Antibody substitutions against a DUF5615 family PIN-like protein

The target is a DUF5615 family PIN-like protein from Bacteroidota.

Target sequence (residues cited without a prefix): MKILFDQNISFRLVNRVKDIFPLAHQVREVGIENFSDREIWLYAQKENYIIVTFDSDFYDFSVIWGQPPKIILIKSFNQTSDNIEGLLRKHLKTIHAFSEDEELACLEIIDRASKK

Starting Fv (heavy chain H: and light chain L:, each numbered sequentially): VH: DVQLQESGPSLVKPSQTLSLTCSVTGDSITSRGRSWIRKFPGNRLEYMGYVDKFGDPYYNPSLKSRISITRDTSKNQYYLDLNSVTTEDTATYYCANDPEDYWGQGTLVTVSA VL: DIVLTQSPATLSVTPGNSVSLSCRASQSVYNELHWYQQKSHESPRLLIKAASERDSGIPSRFSGSGSGTDFTLSINSVETEDFGMYFCQQALDAISTFGGGTKLEIK

Predicted structure:
Amino acid sequence: MKILFDQNISFRLVNRVKDIFPLAHQVREVGIENFSDREIWLYAQKENYIIVTFDSDFYDFSVIWGQPPKIILIKSFNQTSDNIEGLLRKHLKTIHAFSEDEELACLEIIDRASKK
Amino acid sequence: DVQLQESGPSLVKPSQTLSLTCSVTGDSITSRGRSWIRKFPGNRLEYMGYVDKFGDPYYNPSLKSRISITRDTSKNQYYLDLNSVTTEDTATYYCANDPEDYWGQGTLVTVSA
Amino acid sequence: DIVLTQSPATLSVTPGNSVSLSCRASQSVYNELHWYQQKSHESPRLLIKAASERDSGIPSRFSGSGSGTDFTLSINSVETEDFGMYFCQQALDAISTFGGGTKLEIK
């Protein structure tokens, strides 16, 4: 599966998860950092990416327009790269199942251990 | 408890290669990425680069082809080589984790004729 | 490169008073902004990660705020052990950049 990380996701995180997401790129890496959210959505549709983001605007798009592209929305108060990597690895089987699902447009990963 | 310790020469002549070693104890160097950062006189910090947990290096473009970061997993060490040094490379050199939650003690390297 | 500008360069304070240190980015770094303390003859110590998350063992008198381009480190009731240099770092890029630092010194 091809993952497109939103522009607020650190390149260091992208590099740290290349073992589980070897086809992943970040929005700035593909040169679309100045695109609107809608333009990023259309790019991901055209290029067969799944978008990973903290931005609920992409969730709203998935509700209105469906898939493709699929959206993975991460909800956490702790947005450190260590914590986000942990969430992605913890839910890897679910992410793979989601990527193959023919109907679901959005997966929400909710960090219930985010209170501190 | 993890320890990072820099070692290498304290004095290097211009045009030579600066070579430093970071020895890691209490952890495998493959469990995390490892970085090199330097602090110039006047308290300016520069991130030089890192080697990730898979052994792939990432370098500051300002250092271009002068820099090499490598590791030896059997010795639990990683290395900095900086070629063609000038007096402007005089700094305290730190090894650190990626992310930089722990730093070594630092070693002052003076580049002088 | 993303340039981080810290102000003021030097901040003199009487222990017990509170201070705020500024870090401004030349472009958005979202929440990928980290704060470090470096006392004389010591290595840098991570204080705040991801703009607002205190690292383990950091006293609650340290707090971080901001997002995008404008960030603040606040120290409530400065203690004598807090004097030293403070740096911000962006880690949105694979290769970080640092601010020029703020020296916190006794008034």
């Amino acid at each position: 599966m091809k993952i497109l990380f939103d522009q607020n996701i650190s390149f260091r995180l992208v590099n740290r998860v290349k073992d589980i997401f070897p086809l992943a790129h970040q929005v700035r890496e593909v040169g679309i950092e100045n695109f609107s959210d809608r333009e990023i959505w259309l790019y991901a549709q055209k290029e067969n990416y799944i978008i990973v983001t903290f931005d609920s605007d992409f969730y709203d798009f998935s509700v209105i327009w469906g898939q493709p592209p699929k959206i993975i929305l991460i909800k956490s108060f702790n947005q450190t790269s260590d914590n986000i990597e942990g969430l992605l690895r913890k839910h890897l089987k679910t992410i793979h199942a989601f990527s193959e699902d023919e109907e679901l447009a959005c997966l929400e990963i909710i960090d219930r251990a985010s209170k501190k | 408890d993890v320890q990072l310790q820099e070692s290498g020469p304290s004095l290097v002549k211009p045009s030579q290669t600066l070579s430093l070693t970071c020895s890691v104890t209490g952890d495998s160097i493959t469990s995390r990425g490892r970085s090199w950062i330097r602090k110039f006189p006047g308290n300016r910090l520069e991130y030089m680069g890192y080697v990730d947990k898979f052994g792939d290096p990432y370098y500051n473009p300002s250092l271009k082809s002068r820099i090499s970061i490598t590791r030896d997993t059997s010795k639990n060490q990683y290395y900095l080589d900086l070629n063609s040094v000038t007096t402007e490379d005089t700094a305290t050199y730190y090894c650190a984790n990626d992310p930089e939650d722990y730093w070594g003690q630092g070693t002052l390297v003076t580049v002088s004729a | 490169d993303i340039v981080l500008t810290q102000s003021p360069a030097t901040l003199s304070v009487t222990p017990g008073n509170s201070v705020s240190l500024s870090c401004r980015a030349s472009q958005s770094v979202y929440n990928e902004l980290h704060w470090y303390q470096q006392k004389s003859h010591e290595s840098p110590r991570l204080l705040i990660k991801a703009a607002s998350e205190r690292d383990s063992g950091i006293p609650s008198r340290f707090s971080g705020s901001g997002s995008g381009t404008d960030f603040t480190l606040s120290i409530n009731s400065v203690e004598t052990e807090d004097f030293g240099m403070y740096f911000c770092q962006q880690a949105l890029d694979a290769i970080s950049t640092f601010g020029g630092g703020t020296k916190l010194e006794i008034k």

All structures here are computed, so every effect on binding is a prediction rather than a measurement.

The first step makes L:Y30G in CDR-L1 and L:E53N in CDR-L2, and computed binding goes up. The tyrosine lay against Q7 and N8, whereas glycine only grazes N8. The asparagine settles against T80, which the glutamate hardly reached. Ring contact at L:30 therefore seems dispensable, though either substitution could supply the gain. This design becomes the incumbent, the best so far.

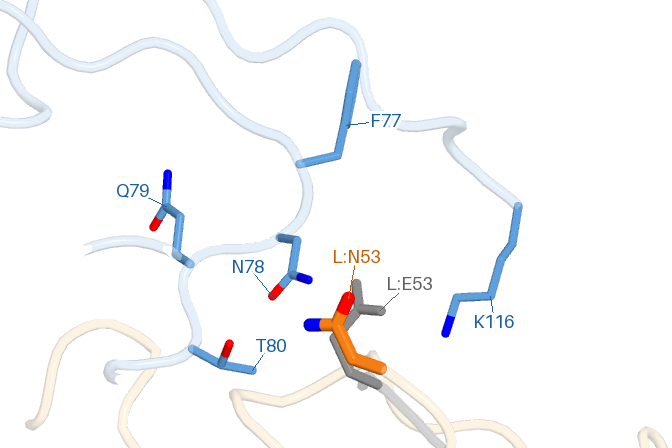
L:E53N beside F77, N78, T80 and K116, with the old side chain gray, the new one orange and target residues blue. The close-ups each come from a single predicted structure, whose polar contacts are dashed; the text goes by what most predictions agree on, which may be fewer bonds.

Next come H:Y58T, L:N53Y and L:A94H, together predicted to be neutral. In CDR-H2, threonine gives up the tyrosine's packing on N15 and hydrogen bond to K18. Meanwhile L:Y53 adds a hydrogen bond to N78, and L:H94 in CDR-L3 leans on F11 and N15 while keeping its backbone bond to R12. Gains and losses may cancel, and the incumbent stays.

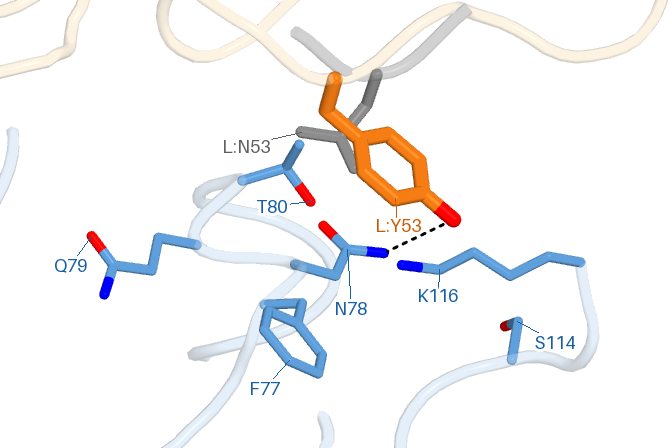
L:N53Y near F77, N78, Q79 and T80.

The pair L:E32N and L:D93L is predicted to boost binding. At L:32, a hydrogen bond to S81 gives way to one with the backbone of N8. At L:93, leucine trades a salt bridge with R28 for packing on F11. Covering an aromatic side chain may be worth more than an ion pair that competes with water. Both substitutions are carried forward.

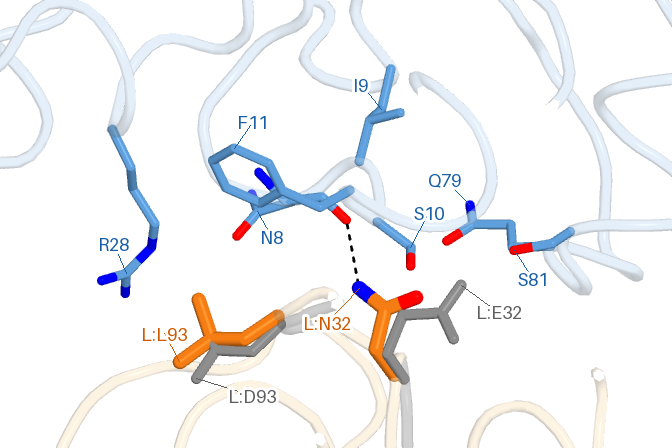
L:E32N and L:D93L among N8, S10, F11, R28 and S81.

With L:N31Y and L:A91T, the design is less likely to bind, by the model. Tyrosine rests on Q79 but lacks the asparagine's hydrogen bond to it. Threonine keeps the backbone bond to S10 and adds contact with R12. The extra bulk may fit poorly at either site, and neither substitution is kept.

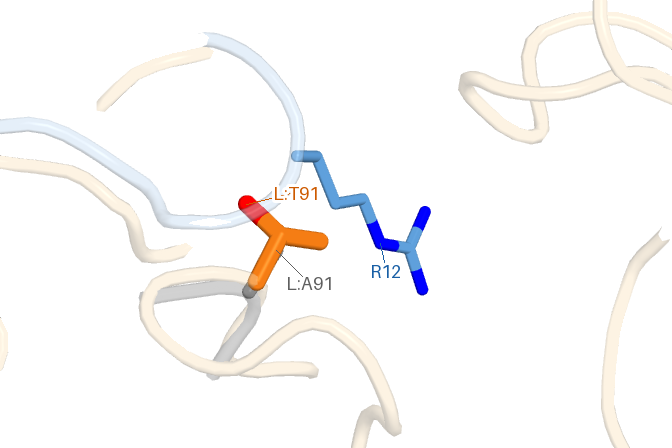
L:A91T next to R12.

Combining H:E100G with L:N53W is predicted to destabilize the complex severely. The model cannot place this variant reliably, so its contacts are unknown. In the incumbent, H:E100 in CDR-H3 forms a salt bridge with R12, and L:N53 touches N78. Since L:53 accommodated a tyrosine earlier, the missing carboxylate is the likelier cause, although tryptophan is larger still. The incumbent stands.

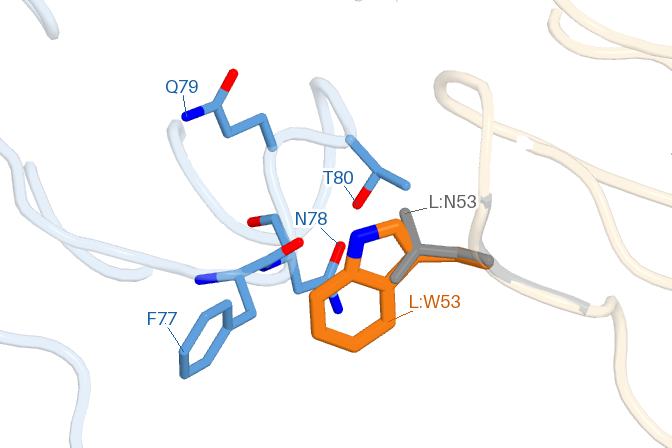
L:N53W near F77, N78, Q79 and T80, laid onto the incumbent's pose.

Computed binding goes down sharply with H:F54L and L:L92Y. The phenylalanine spanned R16, K18 and D19, but leucine reaches only D19, and the salt bridges from H:D52 and H:D56 to K18 disappear. L:Y92 gains hydrogen bonds to Q26 and the Q7 backbone, yet the pair is rejected. New light-chain contacts apparently cannot offset a loosened hold around K18, or the tyrosine itself shifts the fit.

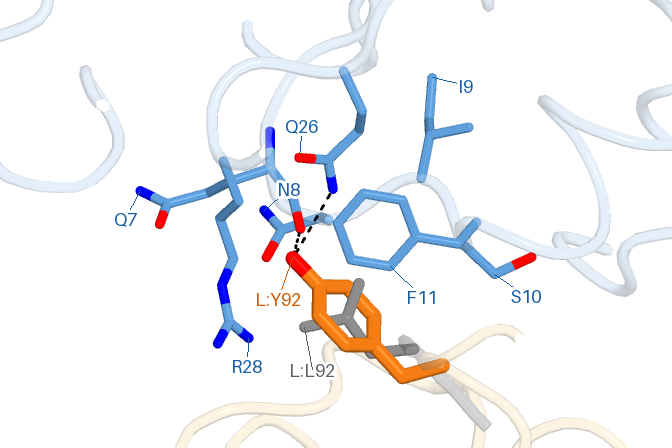
L:L92Y among Q7, S10, F11, Q26 and R28.

The CDR-H2 substitutions H:Y50E and H:F54E are predicted to be strongly deleterious, and no dependable pose emerges. They remove the tyrosine that hydrogen-bonds to N15 and the ring that covers R16, K18 and D19. Glutamate might seem suited to the basic residues here, but it offers no flat surface and adds charge near D19, H:D52 and H:D56. Both are discarded.

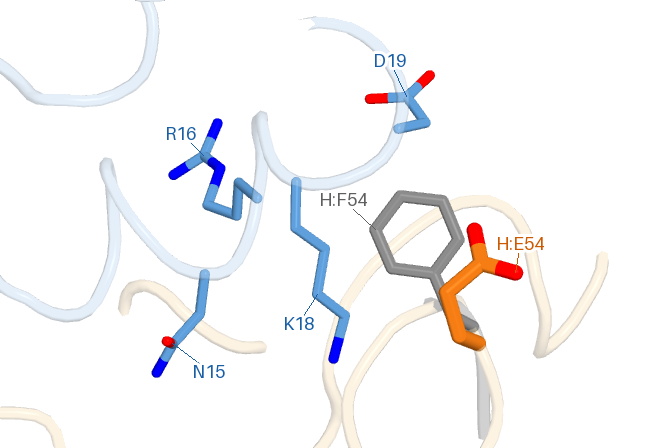
H:F54E against N15, R16, K18 and D19, superimposed on the incumbent's pose.

The step with H:Y58H, L:N31E and L:D55N is predicted to be beneficial. Histidine only brushes N15 and K18, which the tyrosine engaged, while nearby H:Y50 now packs against R12. L:E31 touches Q79 without the former hydrogen bond, and L:55 has no lasting target contact before or after. These contacts do not clearly explain the gain. All three substitutions enter the incumbent.

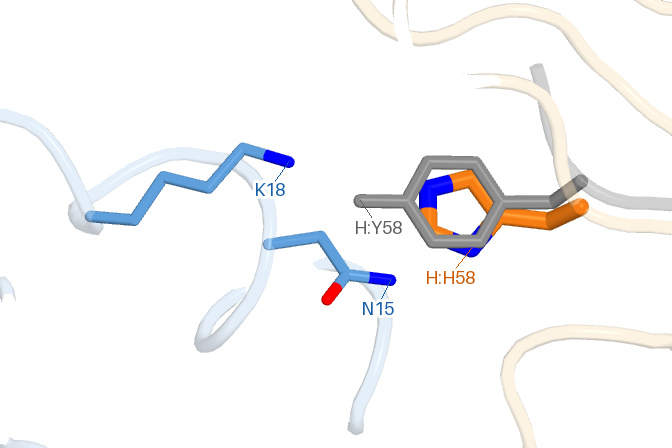
H:Y58H beside N15 and K18.

Introducing L:G30L and L:S96T is predicted to diminish binding greatly, leaving the pose unresolved. Glycine sat at the edge of N8, and the serine in CDR-L3 hydrogen-bonded to R12. Threonine retains a hydroxyl, but its methyl group may crowd that arginine. Alternatively, the remodeled CDR-L1 may now depend on glycine's flexibility. The incumbent is unchanged.

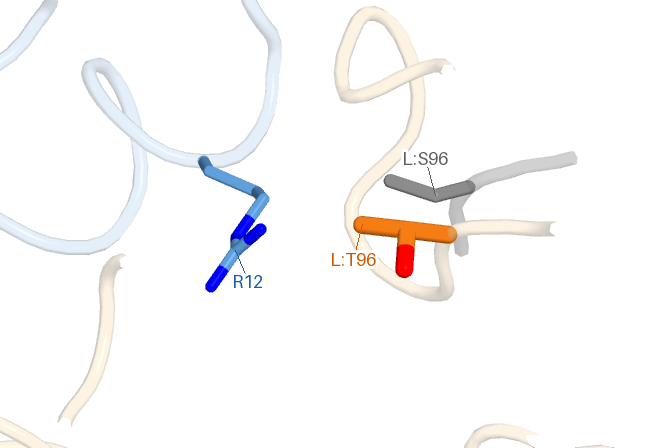
L:S96T next to R12.

H:P99D with L:A50D makes the design less likely to bind, by the model. The CDR-H3 proline packed against D82, so aspartate puts like charges together, and neighboring H:D98 moves its salt bridge from R12 to R16. L:D50 still touches T80, as alanine did, but has no positive partner there. Repulsion from D82 is a plausible cause, and the pair is dropped.

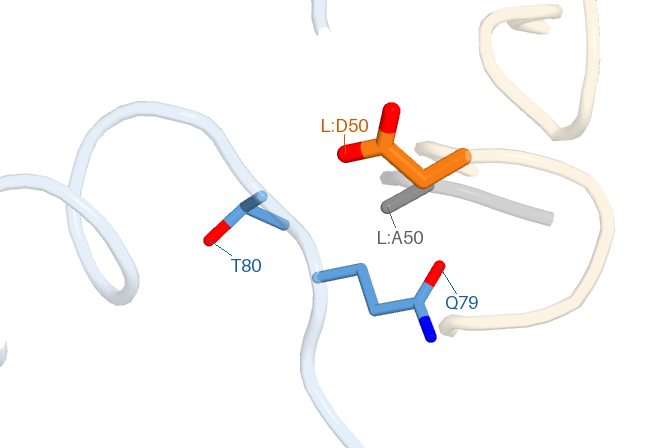
L:A50D beside Q79 and T80.

Together, L:S28Y, L:A50T and L:L93D are predicted to destabilize the complex markedly. Tyrosine lies against Q7 and N8, where serine made only glancing contact with N8 and R28, and threonine keeps the contact with T80. Aspartate restores the R28 salt bridge at the expense of F11 packing, while L:Q27 loses its hydrogen bond to R28. This fits a preference for leucine at L:93 without isolating it. None is retained.

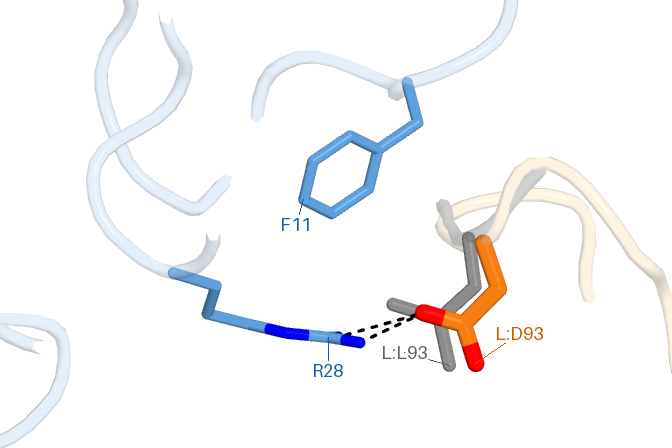
L:L93D with F11 and R28.

For L:S52I, L:L92F and L:S96D, computed binding goes down steeply. L:52 stays at the fringe of F77. Phenylalanine spreads across Q7 through F11 and onto R28, and aspartate turns the hydrogen bond with R12 into a salt bridge. However, H:Y47 loses its packing on R12, H:Y50 its bond to N15, and H:K53 its packing on R16. Local gains seem to unseat the heavy chain, so the incumbent remains.

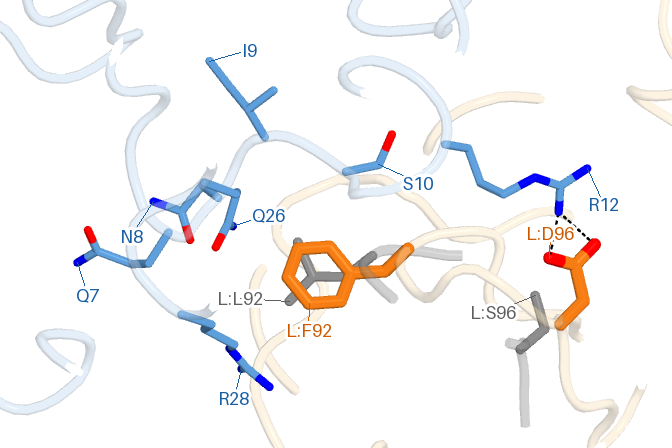
L:L92F and L:S96D among Q7, N8, S10, R12 and R28.

Swapping neighbors through L:E31N and L:N32E is predicted to diminish binding. These starting residues recover their hydrogen bonds to Q79 and S81, but the bond to the N8 backbone goes, as does the packing of H:Y50 on R12. Net charge is unchanged, so placement appears to matter: an amide at L:32 can donate a hydrogen bond, which a carboxylate cannot. The swap is not adopted.

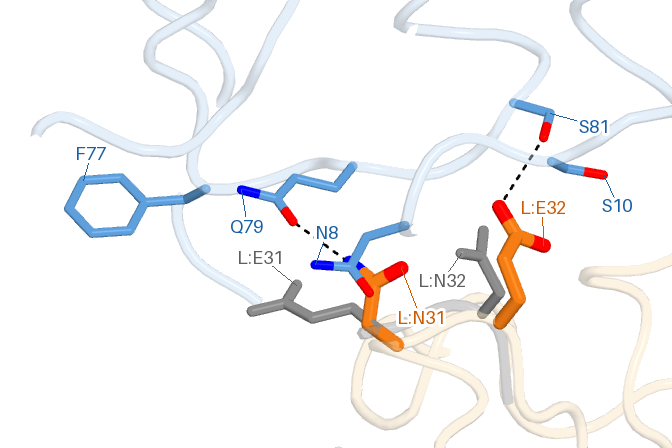
L:E31N and L:N32E near N8, S10, Q79 and S81.

The substitutions H:E100I and L:N32S are predicted to be highly deleterious, with no trustworthy placement on the target. Isoleucine cannot reproduce the salt bridge to R12, and serine may be too short to reach the N8 backbone. As with glycine earlier, removing H:E100 coincides with loss of the pose, again alongside another change. The incumbent holds.

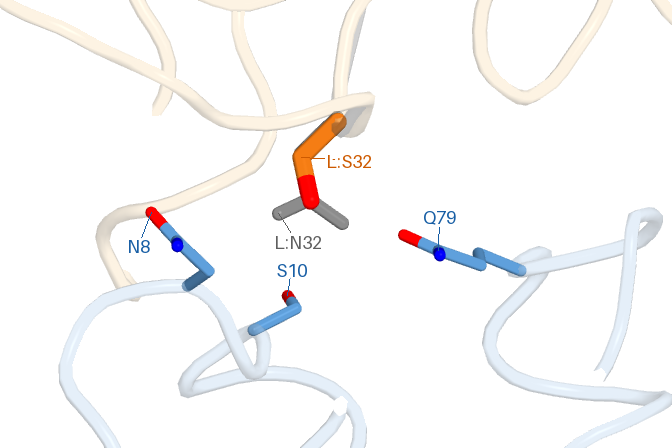
L:N32S near N8, S10 and Q79, overlaid on the incumbent's pose.

With L:G30M and L:L92V, the design is far less likely to bind, by the model, and its pose is uncertain. Methionine adds bulk where glycine grazed N8. L:L92 packed on N8 and paired its backbone with that of F11, an arrangement that valine, branched close to the backbone, could disturb. Neither substitution is kept.

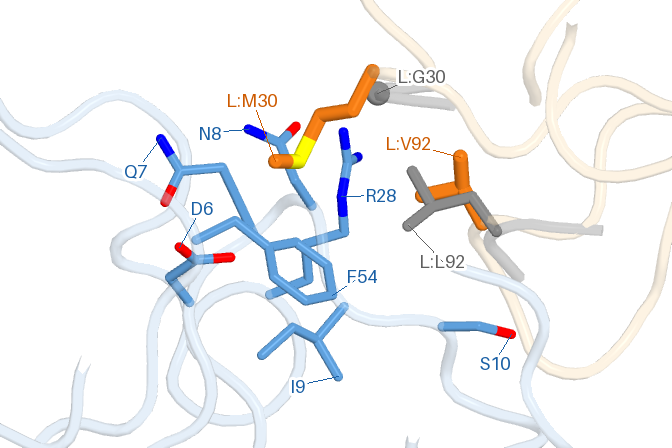
L:L92V and L:G30M near Q7, N8, S10 and R28, laid onto the incumbent's pose.

The best design overall is thus the incumbent from the eighth step, carrying H:Y58H, L:Y30G, L:N31E, L:E32N, L:E53N, L:D55N and L:D93L. It is predicted to bind far better than the starting Fv, and its interface is modeled with confidence.

Final sequences: VH: DVQLQESGPSLVKPSQTLSLTCSVTGDSITSRGRSWIRKFPGNRLEYMGYVDKFGDPHYNPSLKSRISITRDTSKNQYYLDLNSVTTEDTATYYCANDPEDYWGQGTLVTVSA VL: DIVLTQSPATLSVTPGNSVSLSCRASQSVGENLHWYQQKSHESPRLLIKAASNRNSGIPSRFSGSGSGTDFTLSINSVETEDFGMYFCQQALLAISTFGGGTKLEIK

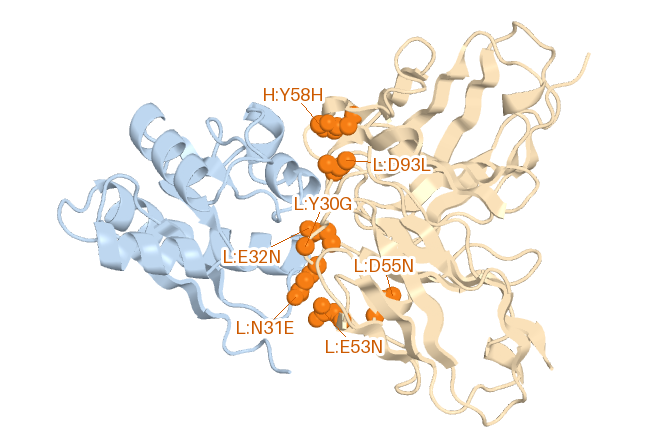
The final complex, with the target pale blue, the binder pale orange and side chains that differ from the start as orange spheres.

Because substitutions came in groups, preferences at single positions remain inferences. The predictions favor surrounding R12 with carboxylates at H:98 and H:100, tyrosines at H:47 and H:50, and a small hydroxyl side chain at L:96. Around K18, they favor an aromatic ring at H:54 flanked by aspartates at H:52 and H:56. Along N8 to R12, they favor backbone hydrogen bonds from L:91, L:92 and L:94, leucines at L:92 and L:93, an asparagine at L:32 and glycine at L:30. Near Q79 and T80, glutamate at L:31 and alanine at L:50 fare best, while H:58 and L:53 appear more tolerant.

The predictions argue against removing H:E100 or the H:F54 ring, placing an acid against D82, putting an aromatic residue at L:92, or trading F11 packing for a salt bridge to R28. Added contacts in one loop tend not to pay when the hold on R12 or K18 loosens elsewhere.